# Paired changes to a minibinder against a clostridial methyltransferase

The target is a methyltransferase from Clostridia.

Target sequence: MAIREKIINAIIKGNASEVKSLVEVGLQLDLTPREIIDSALLPGIINIGEKFKQNRLLIPDVLMASRAIQAGFYTLEPVMKETAQEIGPKVVIGTVAGDLHDIGKQLLVMMLQGAGMKVIDLGIDVPAEVFVKAVQEHHPDIVGMSALLTITMPALRETVDALERENLRQSVKVIVGGSPVTWDYAMGIGADGYADSAYESIGLIQSLLR

Starting binder sequence: SILDYLMKNDDNEKLKQLKEFYDDFEEEVEELEEEEEEEEEDPESPLGRPRVMKEIFVQLMLQVFYYLRLLQ

The predicted pose of the binder on its target:
């Protein structure tokens, strides 16, 4: 049985450890990461979609298969990064102090990564000093902050001010967002830009770094 | 959508096929949400199944795009 077929079968079984081992075998057999993605991982995803539409899988089966697919990508990641250049913007992102909303940020992180950006996700409830430390450690092109409650919006200003006090404000572009945040508010606190959605964030970042 | 943006310069047939699954699930969710105003909590329910699958497929597709960009 060809190695690609074994990988697909392991994906369908939801066996993440087996997918990892088989992908490693594929690399030992001189298959490239691209070949493994195109001939095994993508077909495995397609197979799961087809079986699910035919009512041949329950949600737990699909979740297990998804984890197995992710294990395959994670196994390829070190090899792919050895040949990758650091092309594209580096972005530090987080939800400000006092704000515990995470769902929109997780999607934004995936979108930015899909667009070729290197994302450092600080998580939620991130105080200004943590943003400052992240800028000092990672030297990003962009600091992105969101506030999803009116009462957490002042933390946006506090973080901009902290970057200024640490003499970091000029080394980064600052983008703010979140449902209560407006363009006028963003400009008033000294941000470089405002994004209303994850899609707008990609275009805004590209514009600011041109 | 973000997937439309990421797909605009990509001719990969398998990615197009994945996008079709995502679109089918998204359309199903939109139709069911218009007909039902209560949220479904059961992932195996008529609304729960396509809602969960939409989320899984968008995550998988975004990861695929991320890794394919590493190869460029």
């Amino acid at each position: 049985m060809a190695i690609r077929e074994k990988i697909i079968n392991a994906i369908i079984k939801g066996n993440a450890s087996e997918v990892k081992s088989l992908v490693e075998v594929g690399l030992q057999l001189d298959l490239t990461p691209r070949e493994i993605i195109d001939s095994a991982l993508l077909p495995g995803i397609i197979n799961i979609g087809e079986k699910f539409k035919q009512n041949r899988l329950l949600i737990p089966d699909v979740l297990m298969a998804s984890r197995a697919i992710q294990a395959g990508f994670y196994t390829l990641e070190p090899v792919m990064k050895e040949t990758a250049q650091e092309i594209g913007p580096k972005v530090v992102i987080g939800t400000v102090a006092g704000d515990l909303h995470d769902i929109g940020k997780q999607l934004l992180v995936m979108m930015l990564q899909g667009a070729g950006m290197k994302v450092i996700d600080l998580g939620i409830d991130v105080p200004a000093e943590v943003f400052v430390k992240a800028v000092q450690e990672h030297h990003p092109d962009i600091v992105g902050m969101s506030a999803l409650l009116t009462i957490t919006m002042p933390a946006l200003r506090e973080t901009v001010d902290a970057l200024e006090r640490e003499n970091l404000r000029q080394s980064v572009k600052v983008i703010v967002g979140g449902s209560p945040v407006t363009w006028d508010y963003a400009m008033g606190i000294g941000a470089d830009g405002y994004a209303d959605s994850a899609y707008e964030s990609i275009g805004l970042i590209q514009s600011l770094l041109r | 959508s973000i997937l439309d943006y990421l797909m605009k310069n990509d001719d990969n047939e398998k990615l197009k096929q994945l996008k079709e699954f995502y679109d089918d699930f998204e359309e199903e969710v939109e139709e069911l949400e218009e007909e039902e105003e209560e949220e479904e909590e059961d992932p195996e329910s008529p609304l729960g199944r396509p809602r969960v699958m939409k989320e899984i497929f968008v995550q998988l597709m975004l990861q695929v795009f991320y890794y394919l960009r590493l190869l460029q």

All structures and binding outcomes here are computed predictions, not measurements.

## 1. N12Q and E44D

Here's what N12Q and E44D do to the starting binder, our first template: they lower predicted affinity. In the template, loop residue N12 grazes target R34, D38 and L42, while E44 rests against target L58 and I59 and hydrogen-bonds to the latter's backbone. Aspartate keeps the charge but may be too short to make that bond. The variant has no reliable pose to check this against, and the template stays.

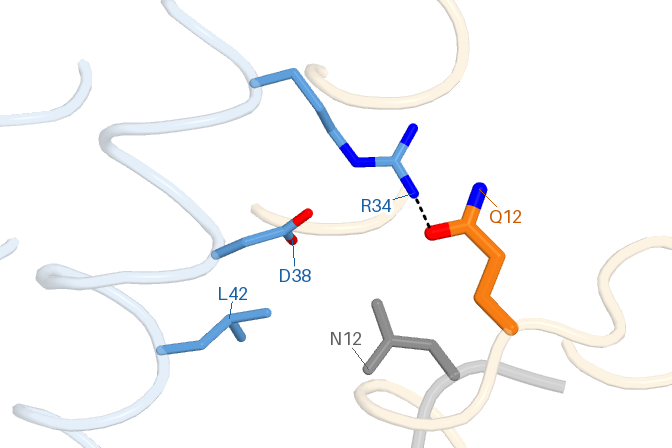
N12Q near target R34, D38 and L42, with the old side chain gray, the new one orange and target residues blue. Each close-up shows one of several predicted models, with close polar atoms joined by dashes; the text follows the consensus of the predictions, so the two can differ.

## 2. N12I and L18F

N12I with L18F seems to diminish predicted affinity sharply. Binder L18, in helix 2, sits against target I45 and I46. Phenylalanine is also hydrophobic, but its rigid ring may not fit there, and N12I removes a polar group near charged target residues. The variant cannot be placed with confidence, so either change could be responsible.

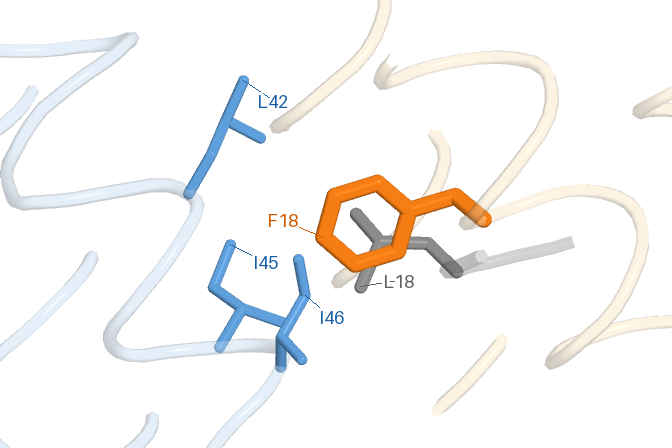
L18F overlaid on the template's pose, beside target L42, I45 and I46.

## 3. D24Y and Q59D

With D24Y and Q59D on the binder, computed affinity decreases relative to the template. Binder D24 forms a salt bridge with target K53, which neutral tyrosine cannot replace. Binder Q59, in helix 3, lies against target M110, probably a poor neighbor for a charged aspartate. The new contacts are uncertain.

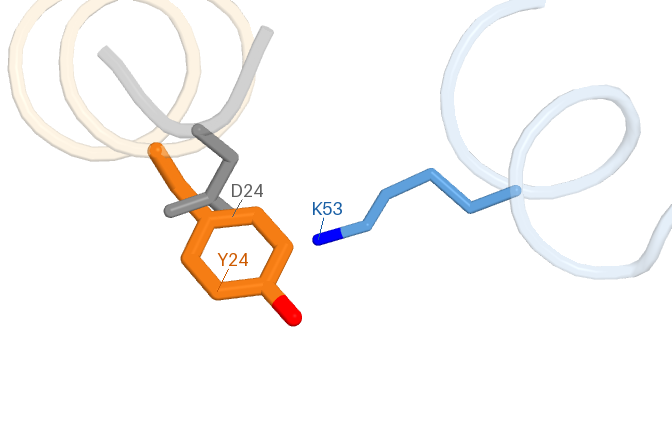
D24Y overlaid on the template's pose, beside target K53.

## 4. D24Y and Y67I

Binding with D24Y and Y67I is predicted to worsen greatly, and no dependable pose emerges. Besides giving up the salt bridge again, the binder loses a ring that spans target F73, E77 and M80. The drop exceeds that of variant 3, which shares D24Y, suggesting that isoleucine covers this broad patch poorly.

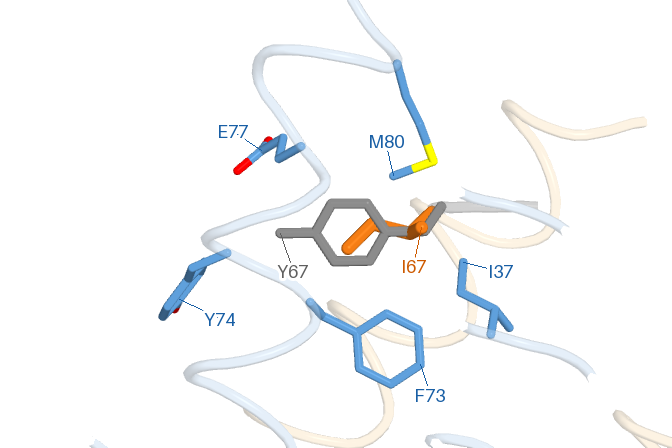
Y67I among target I37, F73, Y74, E77 and M80.

## 5. L18Q and F65V

The prediction for L18Q and F65V on this target: probable impairment, and a large one. Binder F65 only brushes target G114, whereas L18 covers target I45 and I46. Burying a polar amide against those isoleucines would be costly, though valine might also destabilize helix 3. Without a trustworthy pose, both explanations remain inferences.

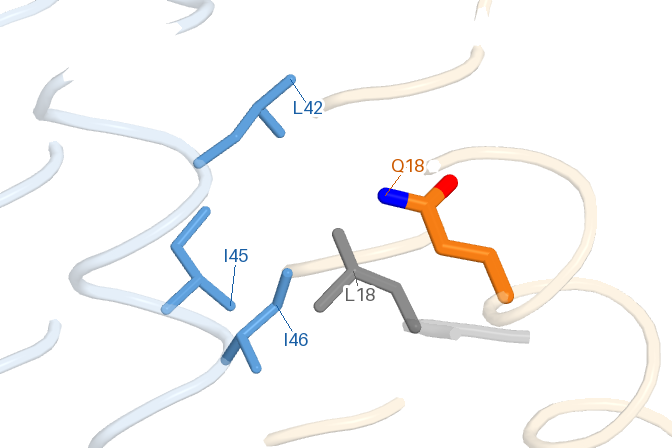
L18Q overlaid on the template's pose, beside target L42, I45 and I46.

## 6. P43A and Y66A

What P43A and Y66A do to modelled binding is weaken it. Binder P43 leans on target I59 from a loop, and binder Y66 lies against target Q113. The variant's placement is unresolved, but alanine offers less surface at both sites, and losing proline may loosen the loop.

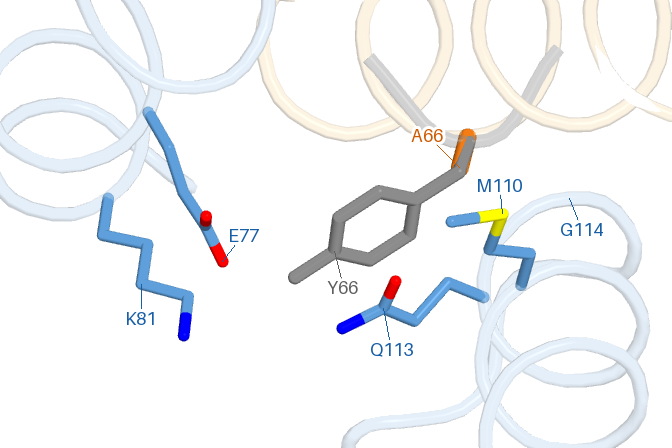
Y66A near target E77, K81, M110, Q113 and G114.

## 7. Y5E and F21E

Here's what Y5E and F21E do to this binder: they lower its expected affinity. Binder Y5 meets target Y199 and I202, while binder F21 lies across target I46, G49, E50 and K53. Glycine leaves room for a ring to settle against a helix. Glutamate would probably fill that space poorly and could be repelled by target E50, although no firm pose confirms this.

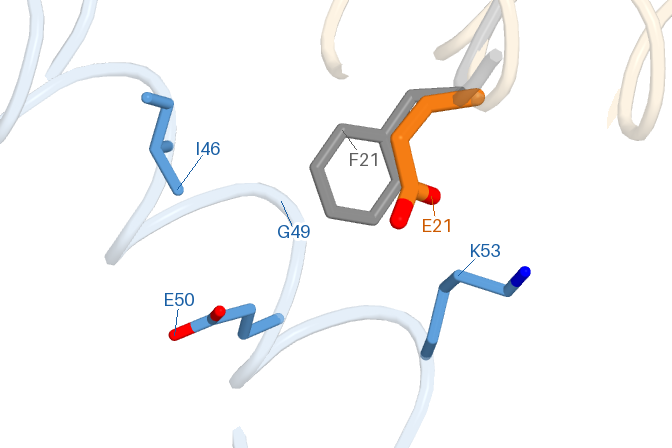
F21E overlaid on the template's pose, beside target I46, G49, E50 and K53.

## 8. L6F and N12Q

L6F with N12Q seems to diminish computed affinity severely, leaving the pose uncertain. Binder L6 hardly reaches target G114, and N12 is similarly peripheral, so the contacts do not explain the loss. All three variants altering N12 fare poorly, but each carries a second change. The starting design is still the template.

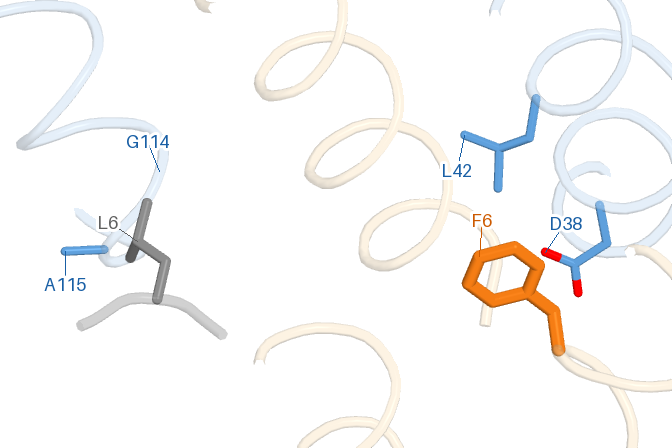
L6F overlaid on the template's pose, near target D38, L42, G114 and A115.

## 9. L18I and L62F

With L18I and L62F on the binder, predicted affinity increases greatly relative to the template. Binder I18 keeps target I45 and I46 and adds L42. In helix 3, binder F62 keeps target M111 and trades L107 and M110 for G114 and I202. Both changes preserve hydrophobic character while altering shape, which plausibly improves the fit, though neither can be credited alone.

Elsewhere, binder Y5 leaves target Y199 and I202 to hydrogen-bond with Q206, and binder L15 and D24 gain packing against target L42 and K53, respectively. This variant becomes the template.

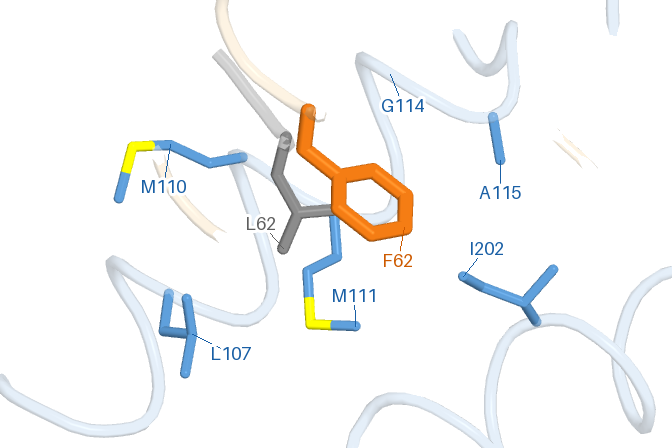
L62F among target L107, M110, M111, G114, A115 and I202.

## 10. I18V and F25T

Binding with I18V and F25T is predicted to worsen markedly. Valine, one carbon smaller than isoleucine, no longer reaches target L42. Binder F25 lies against target F52 and K53, but threonine makes no lasting contact. New hydrogen bonds from binder N12 to target D38 and from binder R49 to the target's F52 backbone apparently cannot offset the lost packing. The template stays.

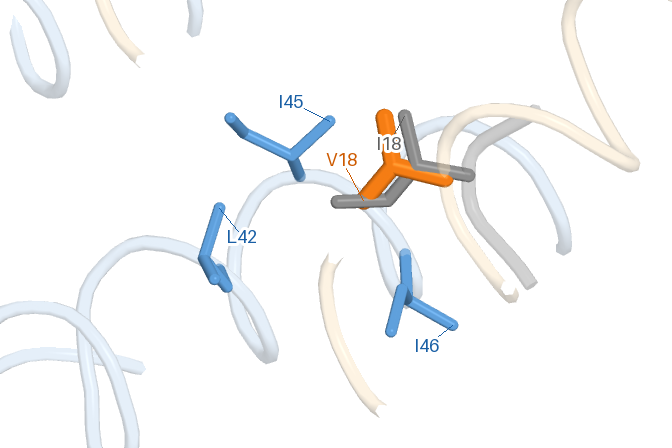
I18V beside target L42, I45 and I46.

## 11. E36G and I56V

The prediction for E36G and I56V on this target: probable improvement. Binder position 36, in a loop, makes no stable target contact before or after. Binder V56 keeps target V62 but lets go of L63, while binder F65 settles onto target G114. These contacts do not clearly explain the gain; a smaller side chain or a more flexible loop may let helix 3 seat better. Both changes enter the template.

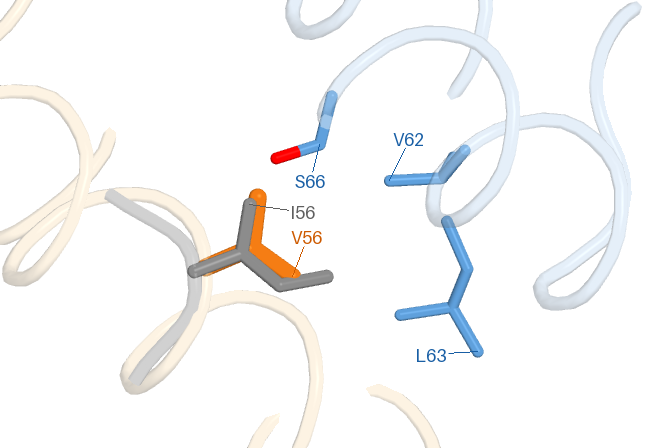
I56V beside target V62, L63 and S66.

## 12. Y66S and R69V

What Y66S and R69V do to modelled binding is weaken it substantially. In the current template, Y66 hydrogen-bonds to target E77 and lies against Q113, while binder R69 hydrogen-bonds to the backbone of target A115 and touches G116. Serine only skims target M110 and G114, and valine meets G114 with no hydrogen bond. The pose shifts, suggesting that the longer side chains help anchor this end of helix 3. Neither change is kept.

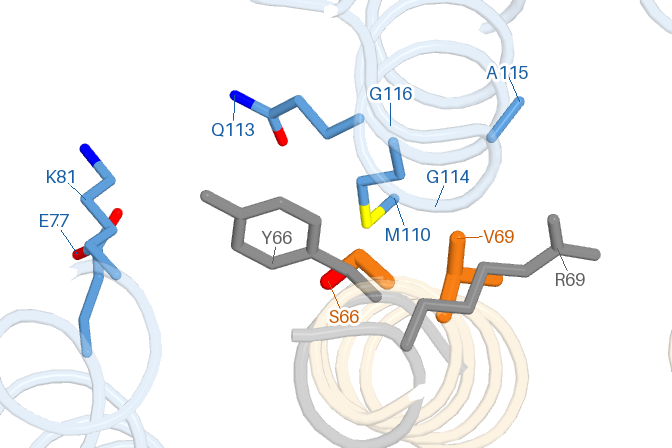
R69V and Y66S near target E77, M110, Q113, G114, A115 and G116.

## 13. K14E and F57Q

Here's what K14E and F57Q do to this binder: they lower predicted affinity steeply. Binder K14 stretches along target D38, L42, P43 and I46, so reversing its charge may bring repulsion from D38. Binder F57 covers target I45 and G49, a nonpolar spot unlikely to suit glutamine. No reliable pose shows where the replacements go.

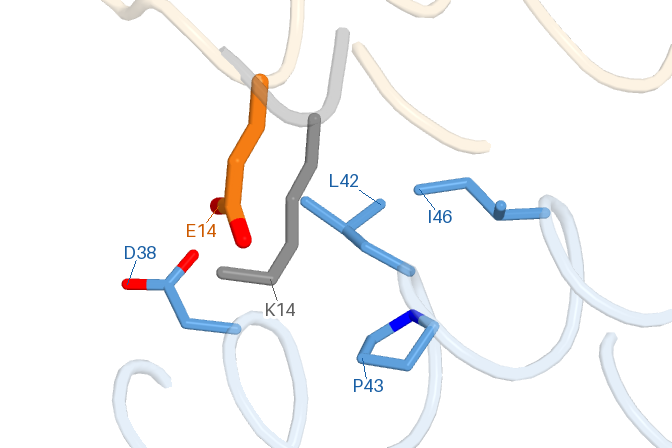
K14E overlaid on the template's pose, beside target D38, L42, P43 and I46.

## 14. F57N and L68F

F57N with L68F seems to diminish expected affinity greatly, again without a well-defined pose. Binder L68 rests on target R34 and I37, where a ring might be crowded. Both polar replacements of binder F57 accompany large losses, which suggests, without isolating the effect, that target I45 needs a hydrophobic partner. The template is unchanged.

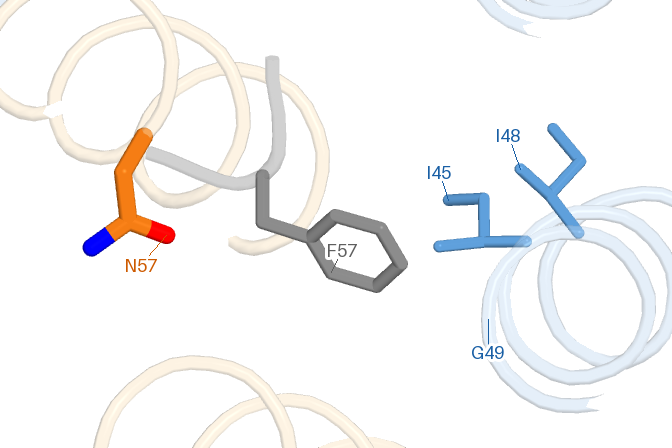
F57N overlaid on the template's pose, beside target I45, I48 and G49.

## 15. D10F and V64I

With D10F and V64I on the binder, computed affinity increases relative to the template. Binder I64 keeps target L42 and F73 and, with its extra carbon, also reaches I45. Fuller packing is a plausible cause, although binder position 10, which has no persistent target contact in either form, could act indirectly. Binder K14 also gains a hydrogen bond to the backbone of target D38, while binder L68 loses target I37. Both changes are kept.

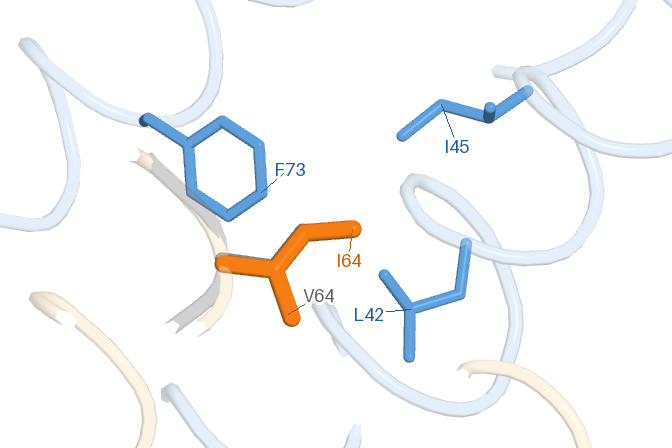
V64I beside target L42, I45 and F73.

## The final design and what the target wants

Variant 15 is the best overall. It carries D10F, L18I, E36G, I56V, L62F and V64I, has a confidently modelled interface, and is predicted to bind far better than the starting design.

Final binder sequence: SILDYLMKNFDNEKLKQIKEFYDDFEEEVEELEEEGEEEEEDPESPLGRPRVMKEVFVQLMFQIFYYLRLLQ

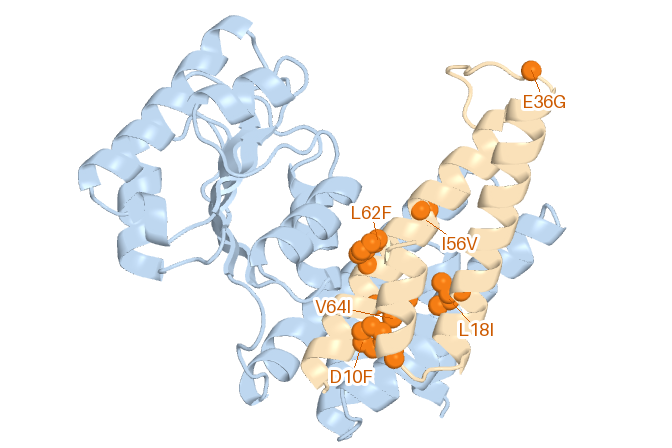
The final complex, with the target pale blue, the binder pale orange and side chains that differ from the start as orange spheres.

The predictions favor closely fitted hydrophobic cover over target L42, I45, I46 and G49, supplied by isoleucines at binder positions 18 and 64 and phenylalanines at 21 and 57. They also favor rings around that core: binder F25 on target F52, binder F62 on target M111 and I202, and binder Y67 on target F73 and M80. At binder position 56, the smaller valine suffices.

At the edges, the favored designs keep polar side chains with suitable charge and reach. Binder K14, D24, E44 and Y66 pair with target D38, K53, the I59 backbone and E77, respectively, and binder R69 reaches the target backbone around G114.

The predictions disfavor polar residues in the hydrophobic core, phenylalanine or valine at binder position 18, replacement of binder N12, and trimming of the rings or long polar anchors. Because every change is tested in a pair, each single-position preference remains an inference.